# A nanobody against a Halovivax DUF7529 family protein

The target, a DUF7529 family protein from Halovivax: MTTDRGPDDEPSADGGPDDSSPWAELLADAESIADEYRADGWTVERLRTRDVAPWRTDEEPAGDDAAGGFLTLVGDESFDEIEARVAEGTFASAEVYRRRVGDAVLAIAVELDAPTETAVVVPLYYRPEEARAALDAAGAAGELQVRVRPEGRDDWLTFVHDDPELFEPDDPR

The starting nanobody, numbered sequentially along its chain: DVQLQASGGGSVQAGGSLRLSCVASQNIERFYGMGWYRQVPGSQRERVALIFRSLISYAGSVEGRFTISRDNAKNSIYLQMNNLKPEDSAVYYCRAKDDNSYWGQGTQVTVSS

Folding the sequences together gives this model.
């Protein structure tokens, strides 16, 4: 009975951070970052993240483009707000803030579109060892994808980061 | 009035290192953001490295080569710049942020091939 769990024992279903103190602090910092951009006249949407999981393409041989990054899950209304906000932008630049807490990384990806002065602030949480395959795929591709999905339908948005190394855990120097 | 004094710039060969310092006239614990920006003539200032509350952020072009640090006892932040490249040549400015934004006078970094 106990040995046949199948592949559903991934933490993605419950994948939001369980420790509310570091996650709550990150969300407060994300809102502070958003306020900095708003003070500069930017329109800012902060993602109301419900789950974060590393992901990579499953397709190994045919038509294979290595891709990797993070899949974020949001409520349907949050997704609609973001989709409407980013409709006219390309989001060609980004900033990444990060902090290590134990064996986890807490990060904020700030997706930026200067022509429309629009920003999307994406809180993230991951353990590097669980994200290793996704980060390796992103490194091999030379880009990391942050995907946003609504809970209630089959849809998504993708933000592309040209500097996947910004999501790697800190090394001793 | 807050004053920030940046220093440590200079000329080095590519592959070299420099350490920038920024000393504040006040206790830096009052600022929720402190960091380094750089500017080449004719361009806008670009963010290089920032401490924001407990988070750190780097520009992709400097990740792995530059390290920002903070010393509250000395009211200072630092930028250790390793493996310098000619494209790192710029005037580097330190910035501190609370409800207002404060800038240092800049220090020139020149990296020759």
């Amino acid at each position: 009975m106990t040995t046949d769990r199948g592949p559903d024992d991934e933490p993605s279903a419950d994948g939001g951070p369980d420790d509310s103190s570091p996650w709550a602090e990150l969300l407060a910092d994300a809102e502070s970052i958003a306020d900095e951009y708003r003070a500069d006249g930017w329109t800012v949407e902060r993602l109301r993240t419900r789950d974060v999981a590393p992901w990579r393409t499953d397709e190994e041989p045919a038509g294979d483009d290595a891709a990797g990054g993070f899949l974020t899950l949001v409520g349907d209304e949050s997704f609609d707000e973001i989709e409407a906000r980013v409709a006219e932008g390309t989001f060609a630049s980004a900033e990444v803030y990060r902090r290590r807490v134990g064996d986890a990384v807490l990060a904020i990806a700030v997706e930026l579109d200067a022509p429309t002065e629009t920003a999307v602030v994406v809180p993230l949480y991951y353990r590097p060892e669980e994200a290793r395959a996704a980060l390796d795929a992103a490194g091999a591709a030379g880009e990391l994808q942050v995907r946003v999905r609504p809970e209630g339908r089959d849809d998504w948005l993708t933000f592309v980061h040209d500097d996947p190394e910004l999501f790697e855990p800190d090394d001793p120097r | 009035d807050v004053q920030l004094q940046a220093s440590g710039g200079g000329s080095v060969q590519a592959g070299g290192s420099l350490r920038l310092s920024c000393v504040a006239s006040q206790n830096i614990e009052r600022f929720y953001g402190m960091g380094w920006y750089r500017q080449v003539p004719g361009s806008q200032r670009e963010r290089v490295a920032l401490i924001f509350r407990s988070l750190i952020s780097y520009a992709g072009s400097v990740e792995g080569r530059f390290t920002i640090s903070r010393d509250n006892a000395k009211n200072s932040i630092y930028l250790q710049m390793n493996n310098l490249k000619p494209e790192d040549s710029a005037v580097y400015y330190c910035r501190a942020k609370d409800d207002n934004s404060y800038w240092g006078q800049g220090t020139q970094v020149t990296v020759s091939s």

All structures and outcomes here were computed, so statements about binding reflect predicted interface quality and were not tested by experiment.

## CDR2 against the target's helix and strand

Step 1 made the replacement F52I, which ranked far worse than the parent, meaning the best design so far. In CDR2 of the binder, Phe52 had rested against the target's helical residues Ser32, Ile33 and Glu36 and its strand residue Tyr97. With isoleucine, no reliable complex could be modelled. A shorter, branched side chain probably could not bridge helix and strand as the flat ring had.

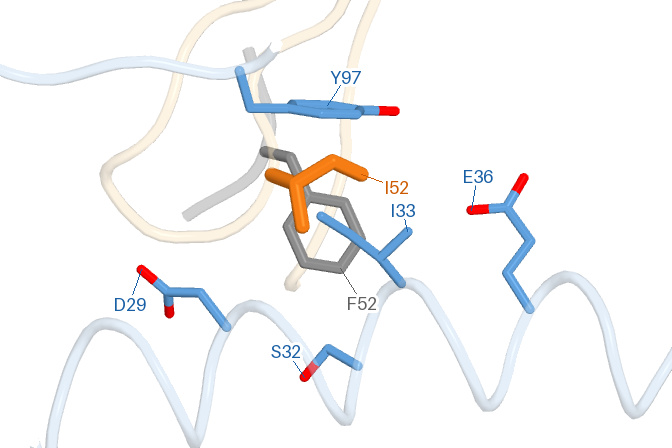
F52I beside target Asp29, Ser32, Ile33, Glu36 and Tyr97, with the old side chain in gray, the new one in orange and target residues in blue. Dashes in these pictures mark polar contacts in a single prediction; some don't hold up in repeat predictions, and the text doesn't count them.

In step 2, R53K/L55M was predicted to diminish binding. The binder's Lys53 kept the arginine's salt bridge to target Asp29 and its hydrogen bond to target Ser32. Its Met55 lay, as leucine had, among the target's Leu26, Tyr97, Arg98, Arg99 and Ile108, but exchanged contact with Asp29 for Ala107. The flexible methionine may have fitted less snugly, although either replacement could have been responsible.

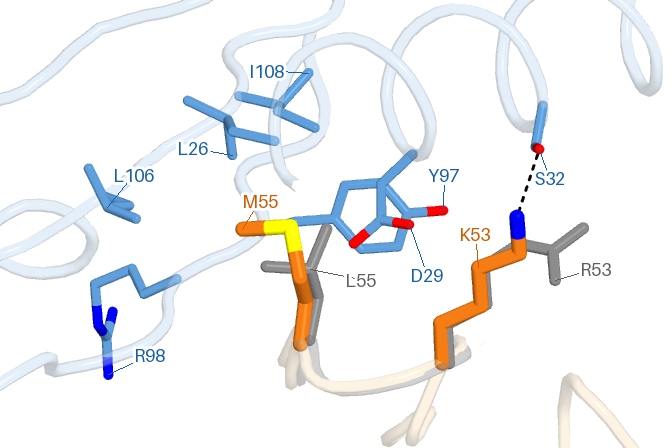
R53K/L55M with target Leu26, Asp29, Ser32, Tyr97, Arg98 and Ile108.

Step 3, R30N/R53N, ranked better and became the parent. The binder's position 30, in CDR1, had no lasting contact with the target before or after. At binder position 53, asparagine gave up the salt bridge and the bond to target Ser32, and instead lay against target Asp29 and hydrogen-bonded to it. A compact amide may have suited this spot better than a long charged chain, but the two replacements shared the result.

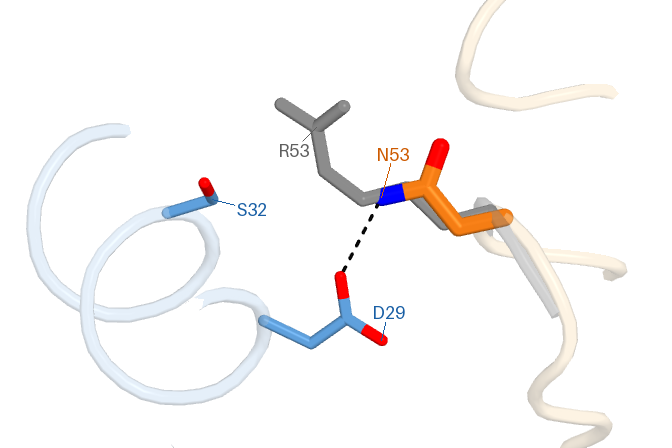
R53N with target Asp29 and Ser32.

F52Y/S57P, in step 4, ranked far worse and gave no dependable pose. Tyrosine added a hydroxyl to the binder ring that had lain against target Ile33 and Tyr97. The binder's Ser57 had hydrogen-bonded to the backbone of target Val96 and touched Tyr97, whereas proline has neither a hydroxyl nor a backbone NH to offer. Either change might have disrupted the fit.

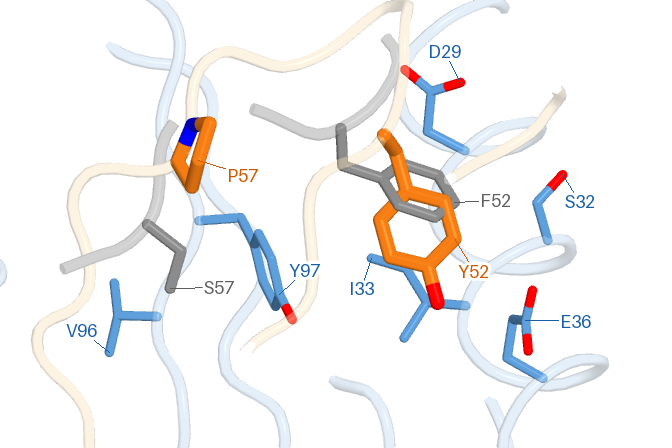
F52Y/S57P with target Ser32, Ile33, Val96 and Tyr97.

Step 5 tested N53K alone, and it ranked worse. The binder's lysine restored the salt bridge to target Asp29 and the hydrogen bond to target Ser32, so the contacts alone did not explain the loss. One possibility is that immobilizing and desolvating a long charged chain cost more than those interactions returned.

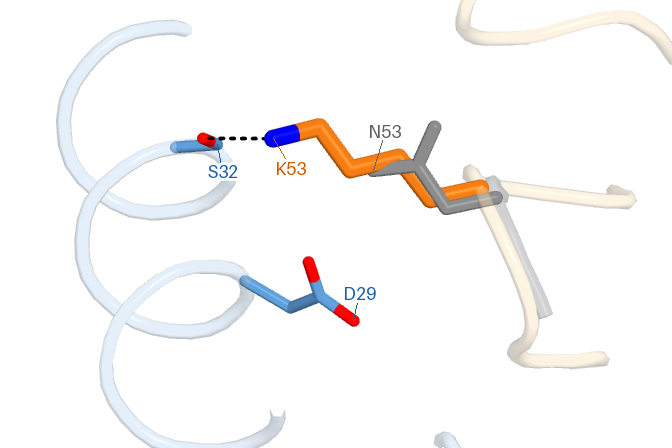
N53K with target Asp29 and Ser32.

With F52I/L55D in step 6, predicted binding was greatly diminished, and the complex could not be modelled with confidence. The binder lost its ring at 52, which had been enough to do this in step 1. Aspartate at 55 also brought a negative charge to the place where leucine had met target Leu26, Asp29 and Tyr97. That is chemically unpromising, but its own cost was not isolated.

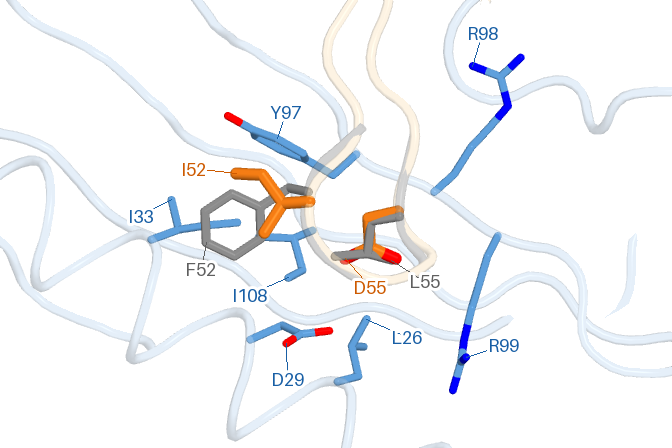
F52I/L55D laid onto the parent's pose, with target Leu26, Asp29, Ile33, Tyr97 and Arg99.

## Around the target's Arg99 and Glu36

The replacement in step 7, S54E, was predicted to boost binding and was carried forward. The binder's Ser54 had hydrogen-bonded to target Arg99. Glutamate lost that bond but stayed against the arginine. No salt bridge was modelled, so the benefit may have come from a looser attraction between opposite charges.

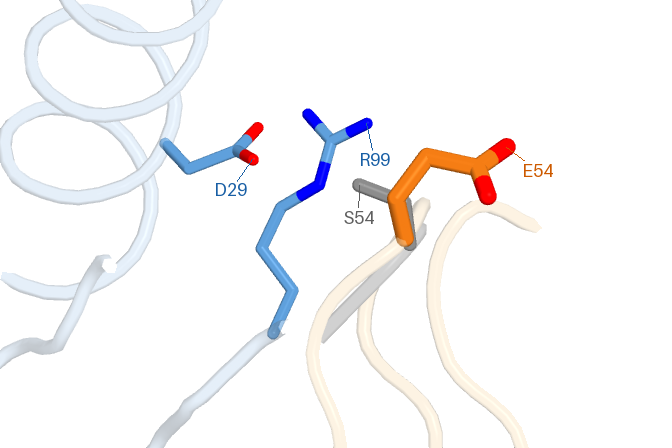
S54E with target Asp29 and Arg99.

Step 8, F52L, ranked worse. Leucine kept the binder in touch with target Ile33 and Tyr97 but no longer reached Asp29 or Ser32. Contacts with target Glu36 also shifted: the binder's Tyr32 let go, while its Arg95 formed a salt bridge and its Lys97 moved against the same glutamate. Leucine preserved a pose where isoleucine had not, yet apparently covered too little of the helix.

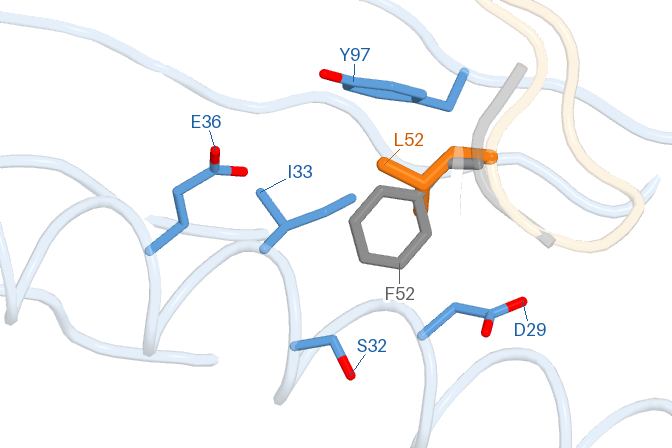
F52L with target Asp29, Ser32, Ile33, Glu36 and Tyr97.

In step 9, Y32F/E54K ranked far worse. The binder's Tyr32, in CDR1, had hydrogen-bonded to target Glu36, and without the hydroxyl the ring held no consistent contact. The binder's Lys54 found a salt bridge with target Glu25 but placed a positive charge beside target Arg99. Both the missing bond and the repulsion were plausible causes.

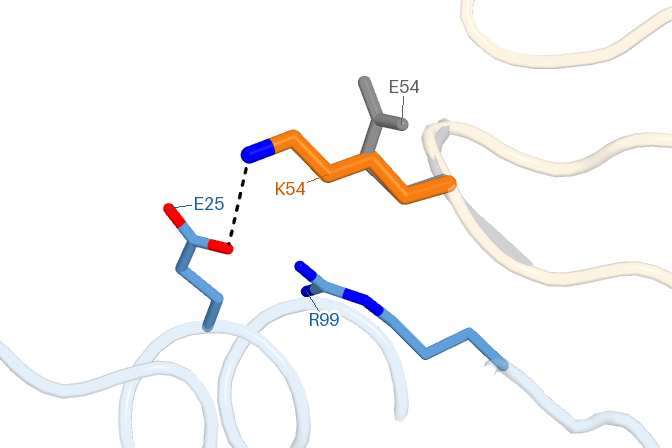
E54K with target Glu25 and Arg99.

## The strand edge at the target's Val96

S57K, in step 10, was predicted to diminish binding sharply, leaving no trustworthy pose. The binder's serine had sat against target Tyr97 and bonded to the backbone of Val96, next to the backbone hydrogen bond between binder Ile56 and target Arg98. Where two chains approach this closely, a long lysine probably could not reproduce the serine's short-range fit.

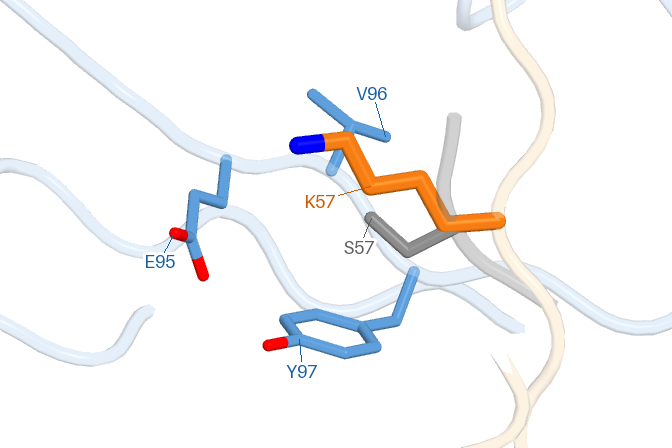
S57K with target Glu95, Val96 and Tyr97.

Step 11 combined F52S/S57R and ranked far worse, again without a convincing complex. The small polar serine removed the binder's ring from target Ile33 and Tyr97, while arginine put another long cation at the strand edge. Each resembled a change that had been costly alone, so neither could be singled out.

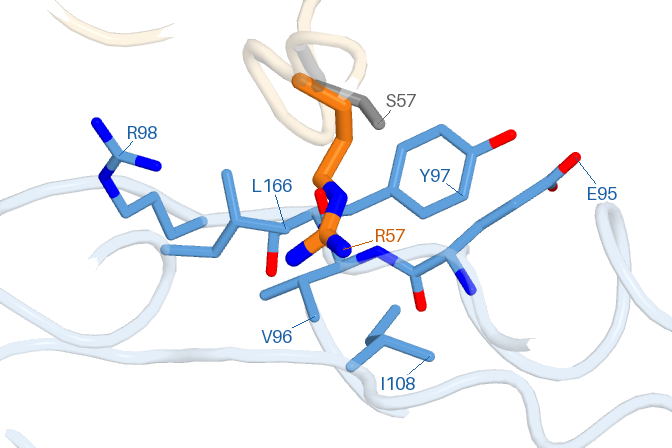
S57R laid onto the parent's pose, with target Glu95, Val96, Tyr97 and Arg98.

## CDR1 and the neighboring loops

Step 12, I28T/G33L, ranked better and became the new parent. Neither binder position, both in CDR1, made sustained contact with the target before or after. Elsewhere, the binder's Lys97 in CDR3 settled against target Glu36 and formed a salt bridge, as it had in the starting design. The effect was presumably indirect, perhaps because replacing a flexible glycine steadied the loops, but the two contributions were not separated.

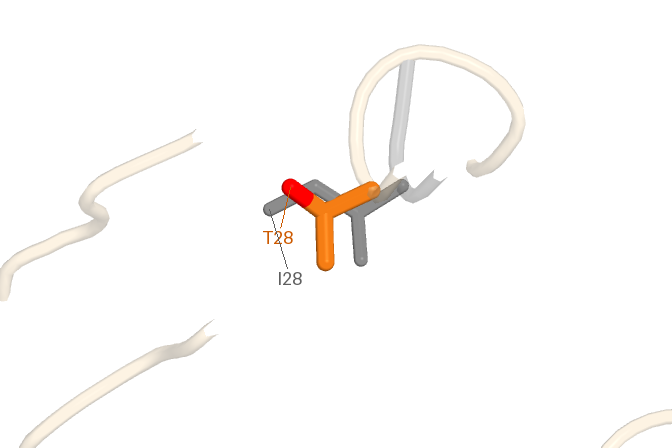
I28T, with no target residue near enough to be drawn.

## CDR2 along the target's Tyr97

In step 13, L55K/Y58V ranked far worse, and no pose was modelled reliably. The binder's Leu55 had fitted among target Leu26, Asp29, Tyr97, Arg98 and Arg99, whereas its Tyr58 had only grazed target Val96 and Leu166. Lysine brought a positive charge into a partly hydrophobic site bordered by arginines. That was a likely cause, although the tyrosine might also have supported the binder's loop.

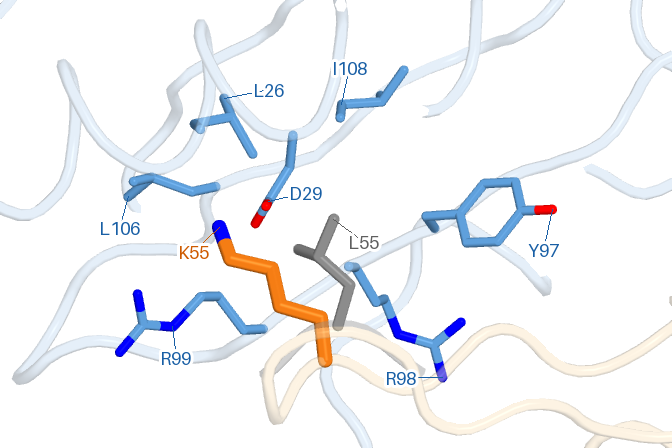
L55K laid onto the parent's pose, with target Leu26, Asp29, Tyr97, Arg98 and Arg99.

Y32K/S57F, in step 14, was predicted to diminish binding. The binder's Lys32 lost the tyrosine's bond to target Glu36 and only brushed target Ser32. Its Phe57 lay on target Glu95 and Tyr97 without the bond to Val96.

Other binder residues rearranged as well. Leu33 reached target Glu36, and framework Arg47 traded its packing on target Glu95 for contact with Tyr37 and a salt bridge to Asp40. Framework Glu63 drew away from target Glu165. The new contacts apparently did not compensate for those lost.

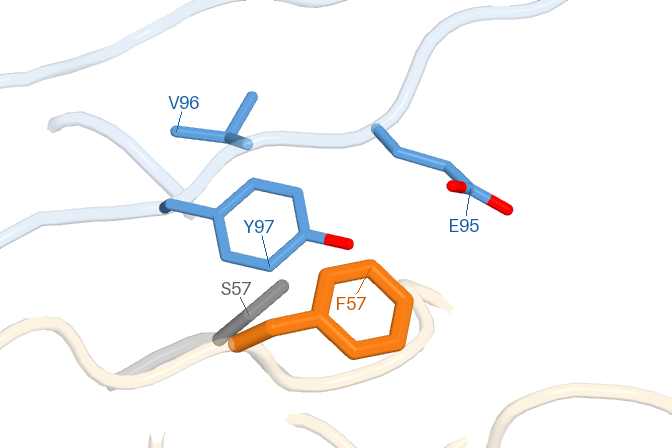
S57F with target Glu95, Val96 and Tyr97.

Step 15 made S57Y alone, which ranked far worse. Like phenylalanine, the binder's tyrosine rested on target Glu95 and Tyr97 and lost the bond to the Val96 backbone. A new hydrogen bond from binder Arg47 to target Tyr37 did not rescue it. A hydroxyl at the far end of a ring seemed no substitute for one close to the main chain.

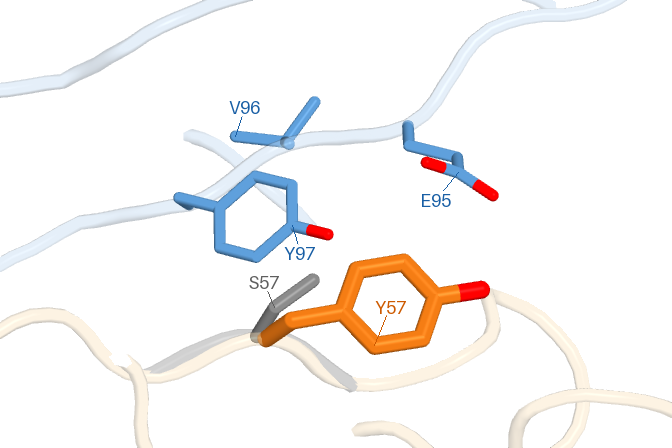
S57Y with target Glu95, Val96 and Tyr97.

## The whole interface

The best design came from step 12 and carried I28T/R30N/G33L/R53N/S54E. It ranked far better than the start, and its interface was predicted with confidence.

Its sequence: DVQLQASGGGSVQAGGSLRLSCVASQNTENFYLMGWYRQVPGSQRERVALIFNELISYAGSVEGRFTISRDNAKNSIYLQMNNLKPEDSAVYYCRAKDDNSYWGQGTQVTVSS

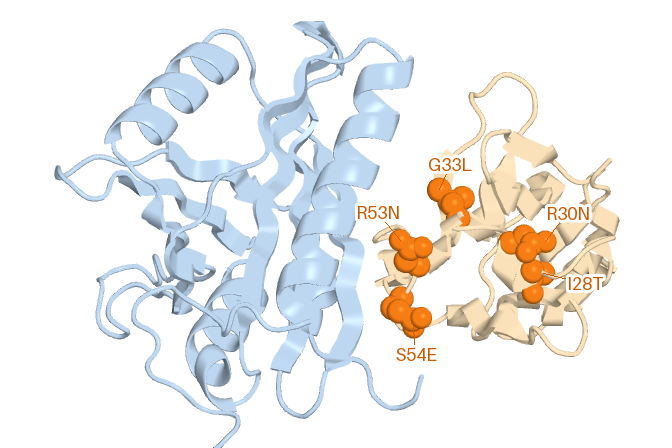
The final complex, with the target in pale blue, the binder in pale orange and side chains that differ from the start as orange spheres.

The predictions favored a binder whose CDR2 spanned the target's helix and strand. They favored phenylalanine at binder position 52, against target Ile33 and Tyr97, and leucine at 55, near target Leu26 and Tyr97. Along the strand, the best design kept the backbone bond from binder Ile56 to target Arg98 and a small serine at 57 bonded to target Val96.

Around this core, the favored binder residues were a neutral asparagine at 53 for target Asp29 and an acidic glutamate at 54 beside target Arg99. Binder Tyr32 and Lys97 held target Glu36. Framework Arg47 and Glu63 formed salt bridges with target Glu95 and Arg98, although neither they nor Lys97 were varied.

The predictions argued most directly against aliphatic substitutes at binder position 52, lysine at 53, and long or bulky side chains at 57. Charge at 55, a cation at 54 and loss of the tyrosine at 32 also looked unfavorable, but were seen only alongside other replacements. An added salt bridge did not by itself make a design rank better.